# Changing an antibody Fv against the protein O58714

The target was the protein with UniProt accession O58714.

Target sequence: MRVDLNSDLGESFGRYKLGLDEEVMKYITSANVACGWHAGDPLVMRKTVRLAKENDVQVGAHPGYPDLMGFGRRYMKLTPEEARNYILYQVGALYAFAKAEGLELQHVKPHGALYNAMVKEEDLARAVIEGILDFDKDLILVTLSNSRVADIAEEMGLKVAHEVFADRAYNPDGTLVPRGRPGAVIEDKEEIAERVISMVKDGGIRAINGEWVDLKVDTICVHGDNPKAVEITSYIRKVLEEEGVKIVPMKEFI

Starting heavy and light chains, each numbered sequentially: VH: EVQLLESGGGLVQPGGSLRLSCAASGFTFSDYAMSWVRQAPGKGLEWVSSISGRGGKTYYADSVKGRFTISRDNSKNTLYLQMNSLRAEDTAVYYCAKDLRYYPSGAFDYWGQGTTVTVSS VL: QAVLTQPASLSASPGASASLTCTLRSGINVGTYEIYWYQQKPGSPPQYLLRYKSDSDKQQGSGVPSRFSGSKDASANAGILLISGLQSEDEADYYCMIWHSYAWVFGGGTKLTVL

Structure prediction before any mutation:
């Protein structure tokens, strides 16, 4: 039984530091590196890629809406042409730093509002997938488990890794309960651990209303925003290993 | 050959306590949720409590909340039910049941033979 | 009002079919629930039969014959256990169960008599 652990990194900008990248890098197998649009800048991008290399962590692009002020968390209506080329540009920009460090890219994980919009908008999902395919057909798209986006990617010949969230409540249809709703975010590390074990061993979890949701688990999103998030990430890795789960980069099994 | 063997039942006065045990064999105990289900004489089934494979999540029927505590010792392959403040309406056969899943799912695929608890003055 | 209602008894002939109903109370929609079914013979613990949510989301208990099947009647707001080709050993109590309000809730049970 094998899974990948991914985390969003490289989200500092200029003199502002965001997250504990050096700490979380010890526990993950895949780094989603901000591409300079929602967060990150060229110096942060180079430094983050180098940190991943030093820790034997695979590098992927984390492209988002051009929304530094909103951290890419505000919906922006894009034409298909805009979405396709925004993805191509951001993936290419991160690739320049990966190549400079002698690395290839493993994957692309869209950020924030873009990630969520793709789940609901098939034309947007196709445009983003086209942008990835324009760059490199061997990249892996990370997207919501059992989503229509995952199906579209497979139809278009792009590899997909099904992503799950142990710290977020699910709706019965497999979408995430919006942040800010009661019960949407799980903060207790023991509850998070129980959920991640259920996702891996049972292939699912109970939705917020108690219904069972089937999940395919290729990669688990983990966090390094602060010391507690790093502690939870470390704990998730520990409990998965105790349960006999191999934690390896997604490219080894996708 | 999954086997579940309950013990610890008996006669107890109202307000008393008992601890039920369920010894499990024939499967990897920590991989599966476990439950207690009871049946009063001549009555239907009533779910009592459930616990996840590592014990990090528990659920209780409203009729037993605050009085009963479910637990497990995975090193001994044993499920427990600590019953306090017992009442006459707690009189029942108590079954240990194995879930098909790590997290309580409701598919109780194997049951023990039950242990009888009688609460009477 | 009880969450689940089952008829107290049902009789059917050997070789016939029996249709056991499990009705959800007003305000709860059967369409969104997984319905679990259990058989219990006198002096024995219950035995898991099957789970039914839809034709694409169902699960048969280990060793349970295919003549036991689940379905739903949306107009009656009920889960249904169908037993075809009735045999004398099918004479038993049958319970349905759902997850509702953070609790497993059993129906009152139906005694099936095979005459």
């Amino acid at each position: 039984m094998r899974v990948d652990l991914n985390s969003d990194l490289g989200e500092s900008f200029g003199r502002y530091k965001l997250g504990l990248d050096e700490e979380v890098m010890k526990y993950i197998t895949s780094a989603n590196v901000a591409c300079g649009w929602h967060a990150g800048d060229p110096l942060v991008m180079r430094k983050t890629v180098r940190l991943a290399k030093e820790n034997d962590v695979q590098v992927g692009a984390h492209p988002g809406y051009p929304d530094l002020m909103g951290f890419g968390r505000r919906y922006m209506k894009l034409t298909p042409e805009e979405a396709r080329n925004y993805i191509l540009y951001q993936v290419g920009a991160l690739y320049a730093f990966a190549k400079a460090e002698g690395l290839e890219l493993q994957h692309v994980k869209p950020h924030g509002a873009l990630y969520n919009a793709m789940v609901k908008e098939e034309d947007l999902a196709r445009a983003v997938i086209e942008g990835i395919l324009d760059f490199d057909k061997d990249l892996i798209l990370v997207t919501l488990s059992n989503s229509r986006v995952a199906d579209i990617a497979e139809e278009m010949g792009l590899k997909v890794a099904h992503e799950v969230f142990a710290d977020r409540a699910y709706n019965p249809d497999g979408t995430l309960v919006p942040r800010g709703r009661p019960g949407a975010v799980i903060e207790d590390k023991e509850e998070i651990a129980e959920r991640v074990i259920s996702m891996v061993k049972d292939g699912g979890i109970r939705a917020i209303n108690g219904e069972w949701v089937d999940l395919k688990v290729d990669t688990i999103c983990v966090h390094g925003d602060n010391p507690k998030a790093v502690e939870i990430t470390s704990y998730i890795r520990k409990v998965l290993e105790e349960e006999g789960v191999k934690i390896v980069p997604m490219k080894e099994f996708i | 050959e999954v086997q579940l063997l309950e013990s610890g039942g008996g006669l107890v006065q109202p307000g008393g306590s008992l601890r039920l045990s369920c010894a499990a064999s024939g499967f990897t105990f920590s991989d599966y949720a476990m439950s207690w289900v009871r049946q009063a004489p001549g009555k239907g089934l009533e779910w009592v409590s459930s616990i996840s494979g590592r014990g990090g999540k528990t659920y209780y029927a409203d009729s037993v909340k605050g009085r009963f505590t479910i637990s497990r010792d995975n090193s001994k392959n044993t499920l427990y039910l600590q019953m306090n403040s017992l009442r006459a309406e707690d009189t029942a056969v108590y079954y240990c049941a194995k879930d098909l899943r790590y997290y309580p799912s409701g598919a109780f695929d194997y049951w023990g033979q039950g242990t009888t608890v009688t609460v009477s003055s | 009002q009880a969450v689940l209602t089952q008829p107290a008894s049902l009789s059917a002939s050997p070789g016939a079919s029996a249709s056991l109903t499990c009705t959800l109370r007003s305000g709860i929609n059967v369409g969104t629930y997984e319905i679990y079914w259990y058989q219990q013979k006198p002096g024995s613990p219950p035995q898991y039969l099957l789970r039914y949510k839809s034709d694409s989301d169902k699960q048969q208990g280990s060793g349970v014959p295919s003549r036991f099947s689940g379905s739903k009647d949306a107009s009656a707001n009920a889960g249904i256990l169908l037993i075809s080709g009735l045999q004398s050993e099918d004479e038993a109590d049958y319970y349905c169960m759902i997850w509702h309000s953070y609790a497993w809730v059993f129906g009152g049970g139906t005694k099936l008599t095979v005459l």

All structures and binding outcomes described here were predicted by computation, not measured.

1. The first candidate combined heavy R54Y with light T32N. Heavy Arg54 had rested against target Ile197 and Val239 and formed salt bridges with Glu242 and Glu243, while light Thr32 had grazed target Glu211. With these changes, the complex was predicted to form far less readily, and the starting design remained the running best. No reliable binding arrangement emerged. Tyrosine cannot replace arginine's charge beside two glutamates, which may explain the loss, although the light change could also have contributed.

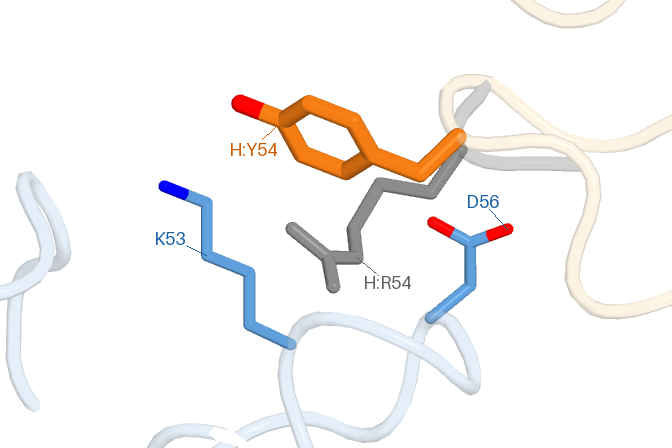
Heavy R54Y with target Lys53 and Asp56, the old binder overlaid on the new pose; the old side chain is gray, the new one orange and target residues blue. Here and below, any dashes link polar atoms that lie close in one sampled model; the description keeps to bonds found in a majority of the models.

2. Heavy A107Y and light S101R altered two residues that had no stable contact with the target. Here the changes lowered predicted binding, and neither was kept. The new tyrosine and arginine made no stable contact either, so the contacts did not explain the decline.

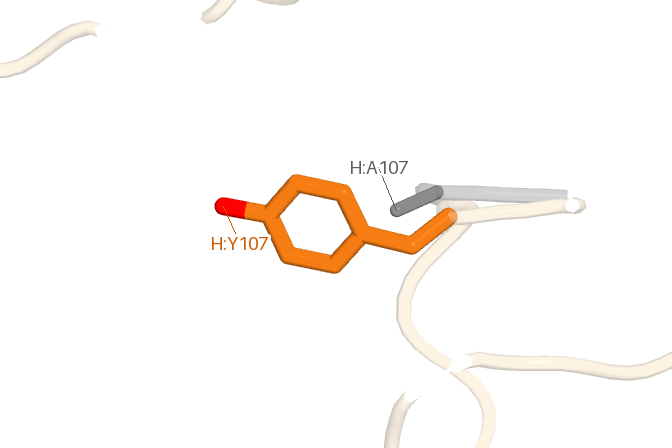
Heavy A107Y, with no target residue near enough to be drawn.

3. Heavy A107Y was next paired with light D57R, again at positions without lasting target contact. The binder was now predicted to bind slightly more readily, and it became the running best. Light Arg57 formed a salt bridge with target Asp214, and heavy Arg54 gained a hydrogen bond to target Tyr235. Heavy Tyr107 still did not engage the target. The new charge pair plausibly helped, but its effect was not isolated.

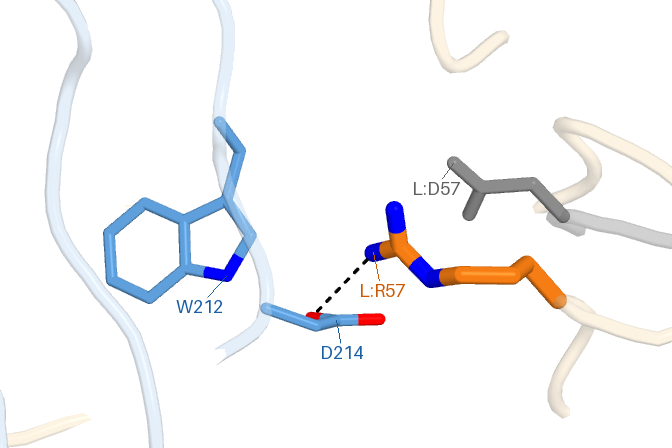
Light D57R with target Trp212 and Asp214.

4. This candidate carried heavy Y103R and light T32Y/R57A. Heavy Tyr103 had lain against target Ser198 and Arg206, with a backbone hydrogen bond to Asp202. Light Thr32 had brushed target Glu211, and light Arg57 had paired with target Asp214. Predicted recognition of the target was far poorer than in the running best, and the candidate was discarded. The binder could not be placed with confidence. An arginine beside target Arg206 may have been repelled, and alanine could not keep the salt bridge, but these effects could not be separated.

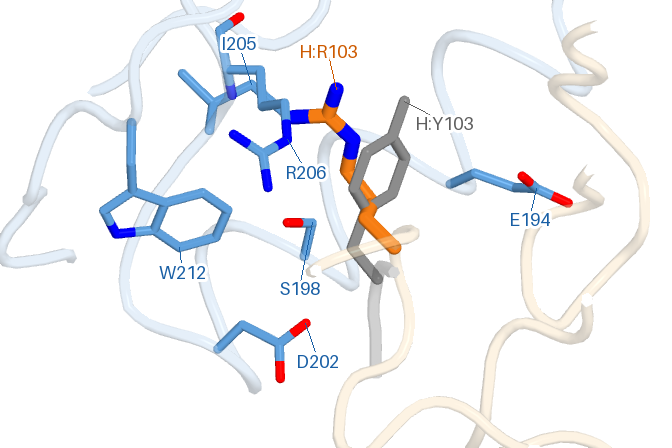
Heavy Y103R with target Glu194, Ser198, Asp202, Ile205, Arg206 and Trp212.

5. Heavy G55S was combined with light R57D. Heavy Gly55 had made no steady contact, whereas light Arg57 had held the salt bridge to target Asp214. The modelled bond with the target was far weaker than in the running best, which was retained. There was no dependable pose to inspect. Glycine permits backbone shapes that serine disfavors, so the heavy change may have distorted the loop between the contacting residues Arg54 and Gly56. The charge reversal in the light chain was another possible cause.

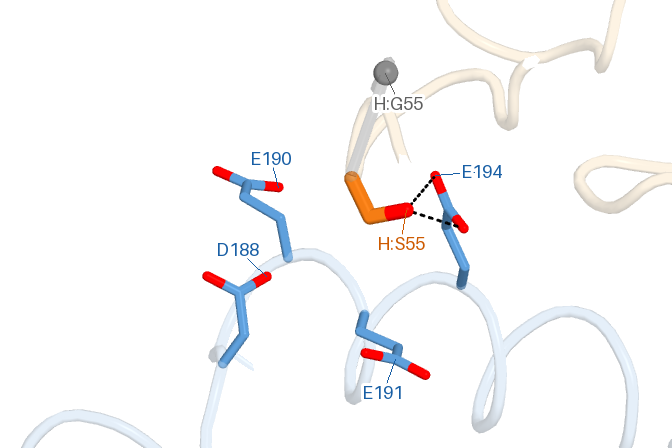
Heavy G55S with target Asp188, Glu190, Glu191 and Glu194, the old binder overlaid on the new pose.

6. Heavy S35H/Y107W accompanied light R57D. Of the old residues, only light Arg57 had engaged the target, through Asp214. The predicted interface was better than that of the running best, and all three changes were carried forward. Heavy His35 and Trp107 made no stable contact, and light Asp57 sat near the like charge of target Asp214. Heavy Arg54 gained a salt bridge to target Glu243 and lost its hydrogen bond to Tyr235. The heavy changes may have acted indirectly, by supporting the binding loops. The bridge to Asp214 was evidently dispensable here, which cast more suspicion on heavy G55S in candidate 5.

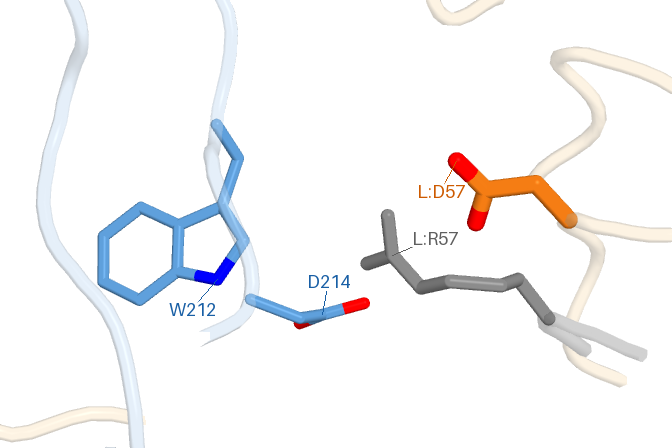
Light R57D with target Trp212 and Asp214.

7. Heavy D31Q/S52N/G56K/R101D changed residues in all three heavy loops. Asp31 had formed a salt bridge with target Lys201 while lying near Glu243. Heavy Ser52 had hydrogen bonded to target Glu194, as had heavy Gly56 through a backbone bond, and heavy Arg101 had leaned on target Asp202 and Trp212. Here the changes sharply lowered predicted binding and were dropped. No trustworthy complex resulted. Losing the charge pair with Lys201 and placing an aspartate beside Asp202 were both plausible costs, though no single change could be blamed.

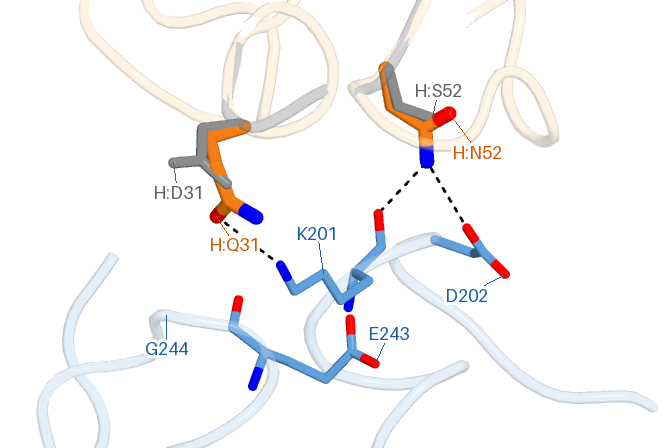
Heavy D31Q/S52N with target Lys201, Asp202, Glu243 and Gly244, the old binder overlaid on the new pose.

8. Heavy R54K/R101K/Y102K was joined by light T32H. Heavy Arg54 had contacted target Val239, Glu242 and Glu243, and heavy Arg101 had met target Asp202 and Trp212. Heavy Tyr102 had nestled against target Glu194, Ile197, Ser198 and Lys201, with a hydrogen bond to Glu194 and a backbone one to Asp202. Light Thr32 had only skimmed target Glu211. The binder was now expected to bind far less readily, so the running best stood. Its placement was too uncertain to reveal new contacts. Lysine preserved the charge of both arginines, suggesting that their shape, or the lost aromatic ring, mattered, though the light change was not ruled out.

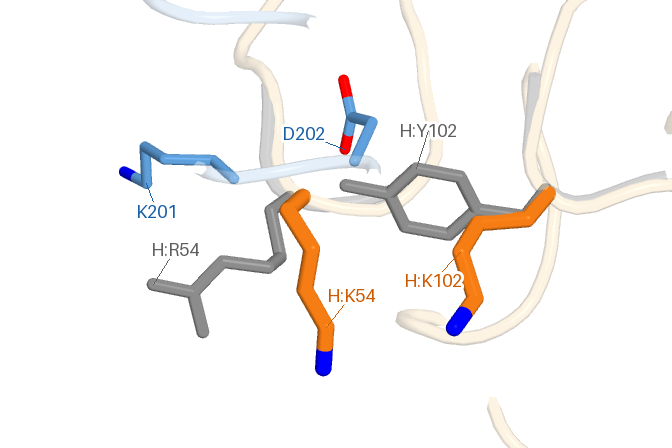
Heavy R54K/Y102K with target Lys201 and Asp202, the old binder overlaid on the new pose.

9. This candidate combined heavy Y59W/W107Y with light S101D/Y102S. Light Tyr102 had lightly touched target Ile208, and the other three residues had no lasting contact. Predicted recognition improved over the running best, and the candidate took its place. None of the new residues held a steady contact, and heavy Arg54 lost its salt bridges to target Glu242 and Glu243, along with its packing against the latter. The contacts therefore did not account for the gain.

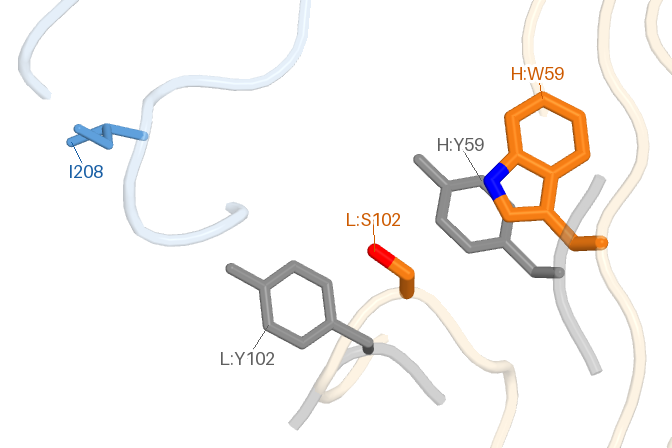
Light Y102S and heavy Y59W with target Ile208.

10. Heavy S50A/S52T/W59Y altered the second heavy loop, where Ser52 had hydrogen bonded to target Glu194 and the other two residues had made no stable contact. The computed bond with the target was about as strong as in the running best, and the changes were not adopted. Heavy Thr52 kept the hydrogen bond, presumably because it also bears a hydroxyl, while heavy Ala50 and Tyr59 stayed unengaged. Heavy Arg54 recovered its contacts with target Glu242 and Glu243, but target Arg206 lost a backbone hydrogen bond with heavy Pro104 and its packing with light Trp99. The gains and losses may have cancelled.

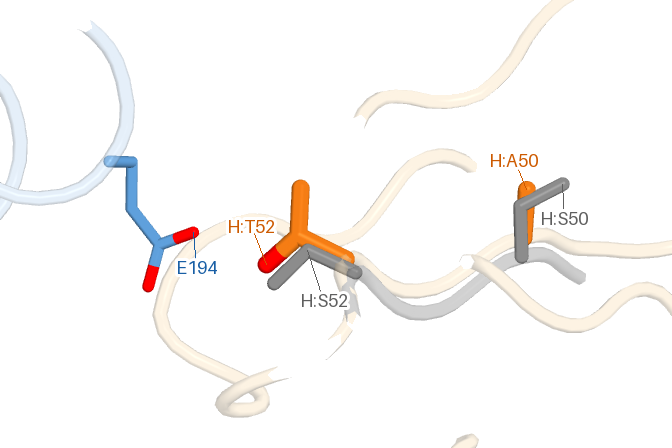
Heavy S50A/S52T with target Glu194.

11. Heavy W59Y was tried with light S102N/A103S, all at positions without stable target contact. The modelled interface was better than that of the running best, and this candidate replaced it. The new residues also made no steady contact. As in candidate 10, heavy Arg54 regained its contacts with target Glu242 and Glu243, and heavy Pro104 lost its bond to target Arg206. This time, however, light Trp99 stayed against Arg206. Tyrosine at heavy position 59 may have favored the Arg54 salt bridges, but the improvement could not be assigned to one change.

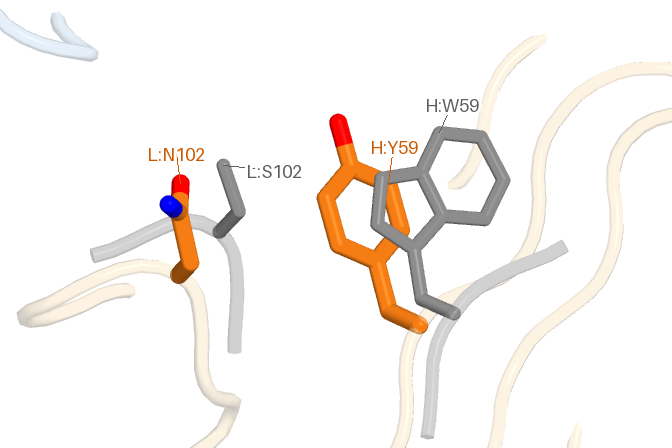
Heavy W59Y and light S102N, with no target residue near enough to be drawn.

12. Heavy R101W/Y102K came with light E34I. Heavy Arg101 had rested on target Asp202 and Trp212, and light Glu34 had grazed that same tryptophan. Heavy Tyr102 had lain against target Glu194, Ile197 and Lys201, keeping its hydrogen bonds to Glu194 and Asp202. With these changes, the complex was predicted to form far less readily, and they were set aside. No convincing pose was found. As in candidate 8, heavy Arg101 and Tyr102 had been replaced together, suggesting that at least one was central to the interface.

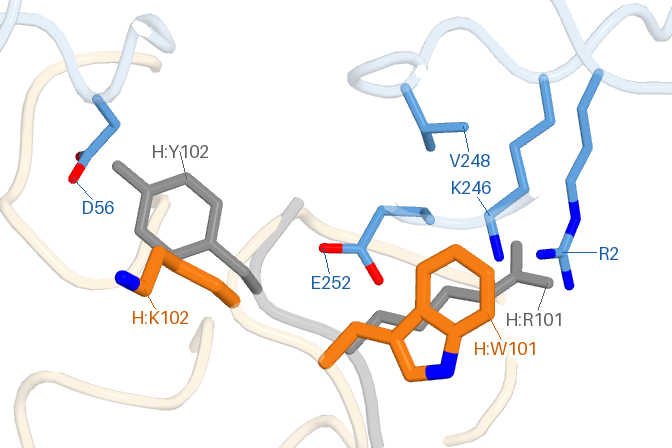
Heavy R101W/Y102K with target Arg2, Asp56, Lys246, Val248 and Glu252, the old binder overlaid on the new pose.

13. Heavy S30N was paired with light S103A. Heavy Ser30 had just reached target Glu243, and light Ser103 had no stable contact. Here the changes kept predicted binding about steady, leaving the running best in place. Heavy Asn30 formed a hydrogen bond to target Glu243, while light Ala103 made no lasting contact. Such a bond may gain little because it replaces similar bonds to water.

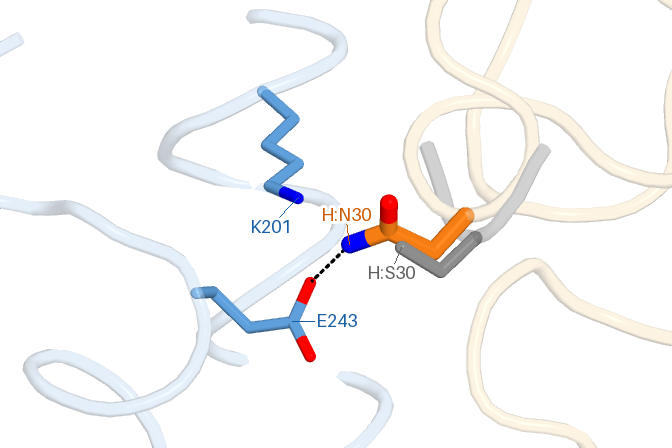
Heavy S30N with target Lys201 and Glu243.

14. Heavy D31E/Y103T replaced two contacting residues. Asp31 had paired with target Lys201 near the like charge of Glu243, and heavy Tyr103 had rested on target Ser198 with a backbone hydrogen bond to Asp202. The binder was predicted to bind about as before, and the changes were not kept. Heavy Glu31 only brushed target Lys201, whereas heavy Thr103 retained the backbone bond and added hydrogen bonds to target Ser198 and Asp202. Heavy Arg54 gained a hydrogen bond to target Tyr235, and heavy Tyr102 lost its packing against target Lys201. The new polar contacts may have offset the losses at that lysine.

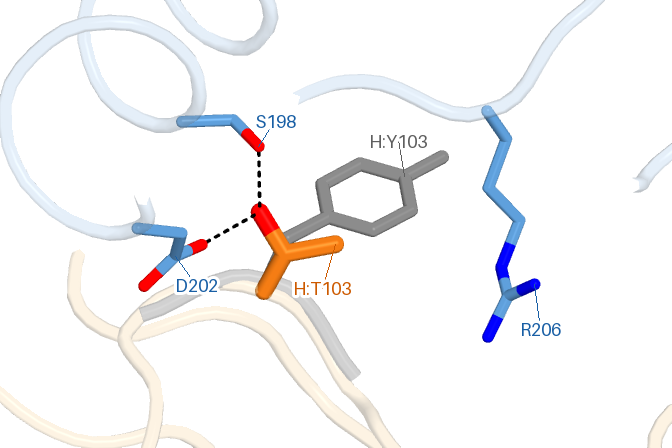
Heavy Y103T with target Ser198, Asp202 and Arg206.

The best design overall was candidate 11, which was predicted to bind far better than the start. It differed from the start by heavy S35H/A107Y and light S101D/Y102N/A103S.

Final sequences: VH: EVQLLESGGGLVQPGGSLRLSCAASGFTFSDYAMHWVRQAPGKGLEWVSSISGRGGKTYYADSVKGRFTISRDNSKNTLYLQMNSLRAEDTAVYYCAKDLRYYPSGYFDYWGQGTTVTVSS VL: QAVLTQPASLSASPGASASLTCTLRSGINVGTYEIYWYQQKPGSPPQYLLRYKSDSDKQQGSGVPSRFSGSKDASANAGILLISGLQSEDEADYYCMIWHDNSWVFGGGTKLTVL

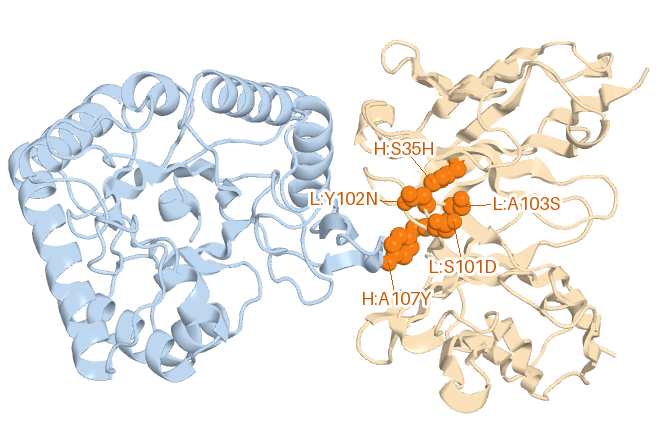
The final complex, with the target pale blue, the binder pale orange and the side chains that differ from the start as orange spheres.

Against this largely acidic site, the predictions favored an interface carried by the heavy chain. They favored an aromatic hydrogen bond donor, heavy Tyr102, against target Glu194, Ile197 and Lys201, with heavy Arg101 over target Asp202 and Trp212. Heavy Arg54 suited a mixed surface, laying its long side chain on target Ile197 and Val239 and its charge beside Glu242 and Glu243, although those salt bridges were not indispensable. Heavy position 52 accepted serine or threonine for bonding to target Glu194, and heavy position 103 accepted tyrosine or threonine. Heavy Asp31 and light Lys53 supplied opposite charges for target Lys201 and Glu211, respectively, and light Trp99 lay against target Arg206.

The predictions disfavored candidates that replaced heavy Arg54, Arg101, Tyr102, Gly55 or Gly56, or put arginine at heavy position 103, although each of these changes came with others. Additional hydrogen bonds did not ensure a gain, and none of the retained changes contacted the target steadily. The predictions thus favored preserving the contacting residues while varying the loop positions around them.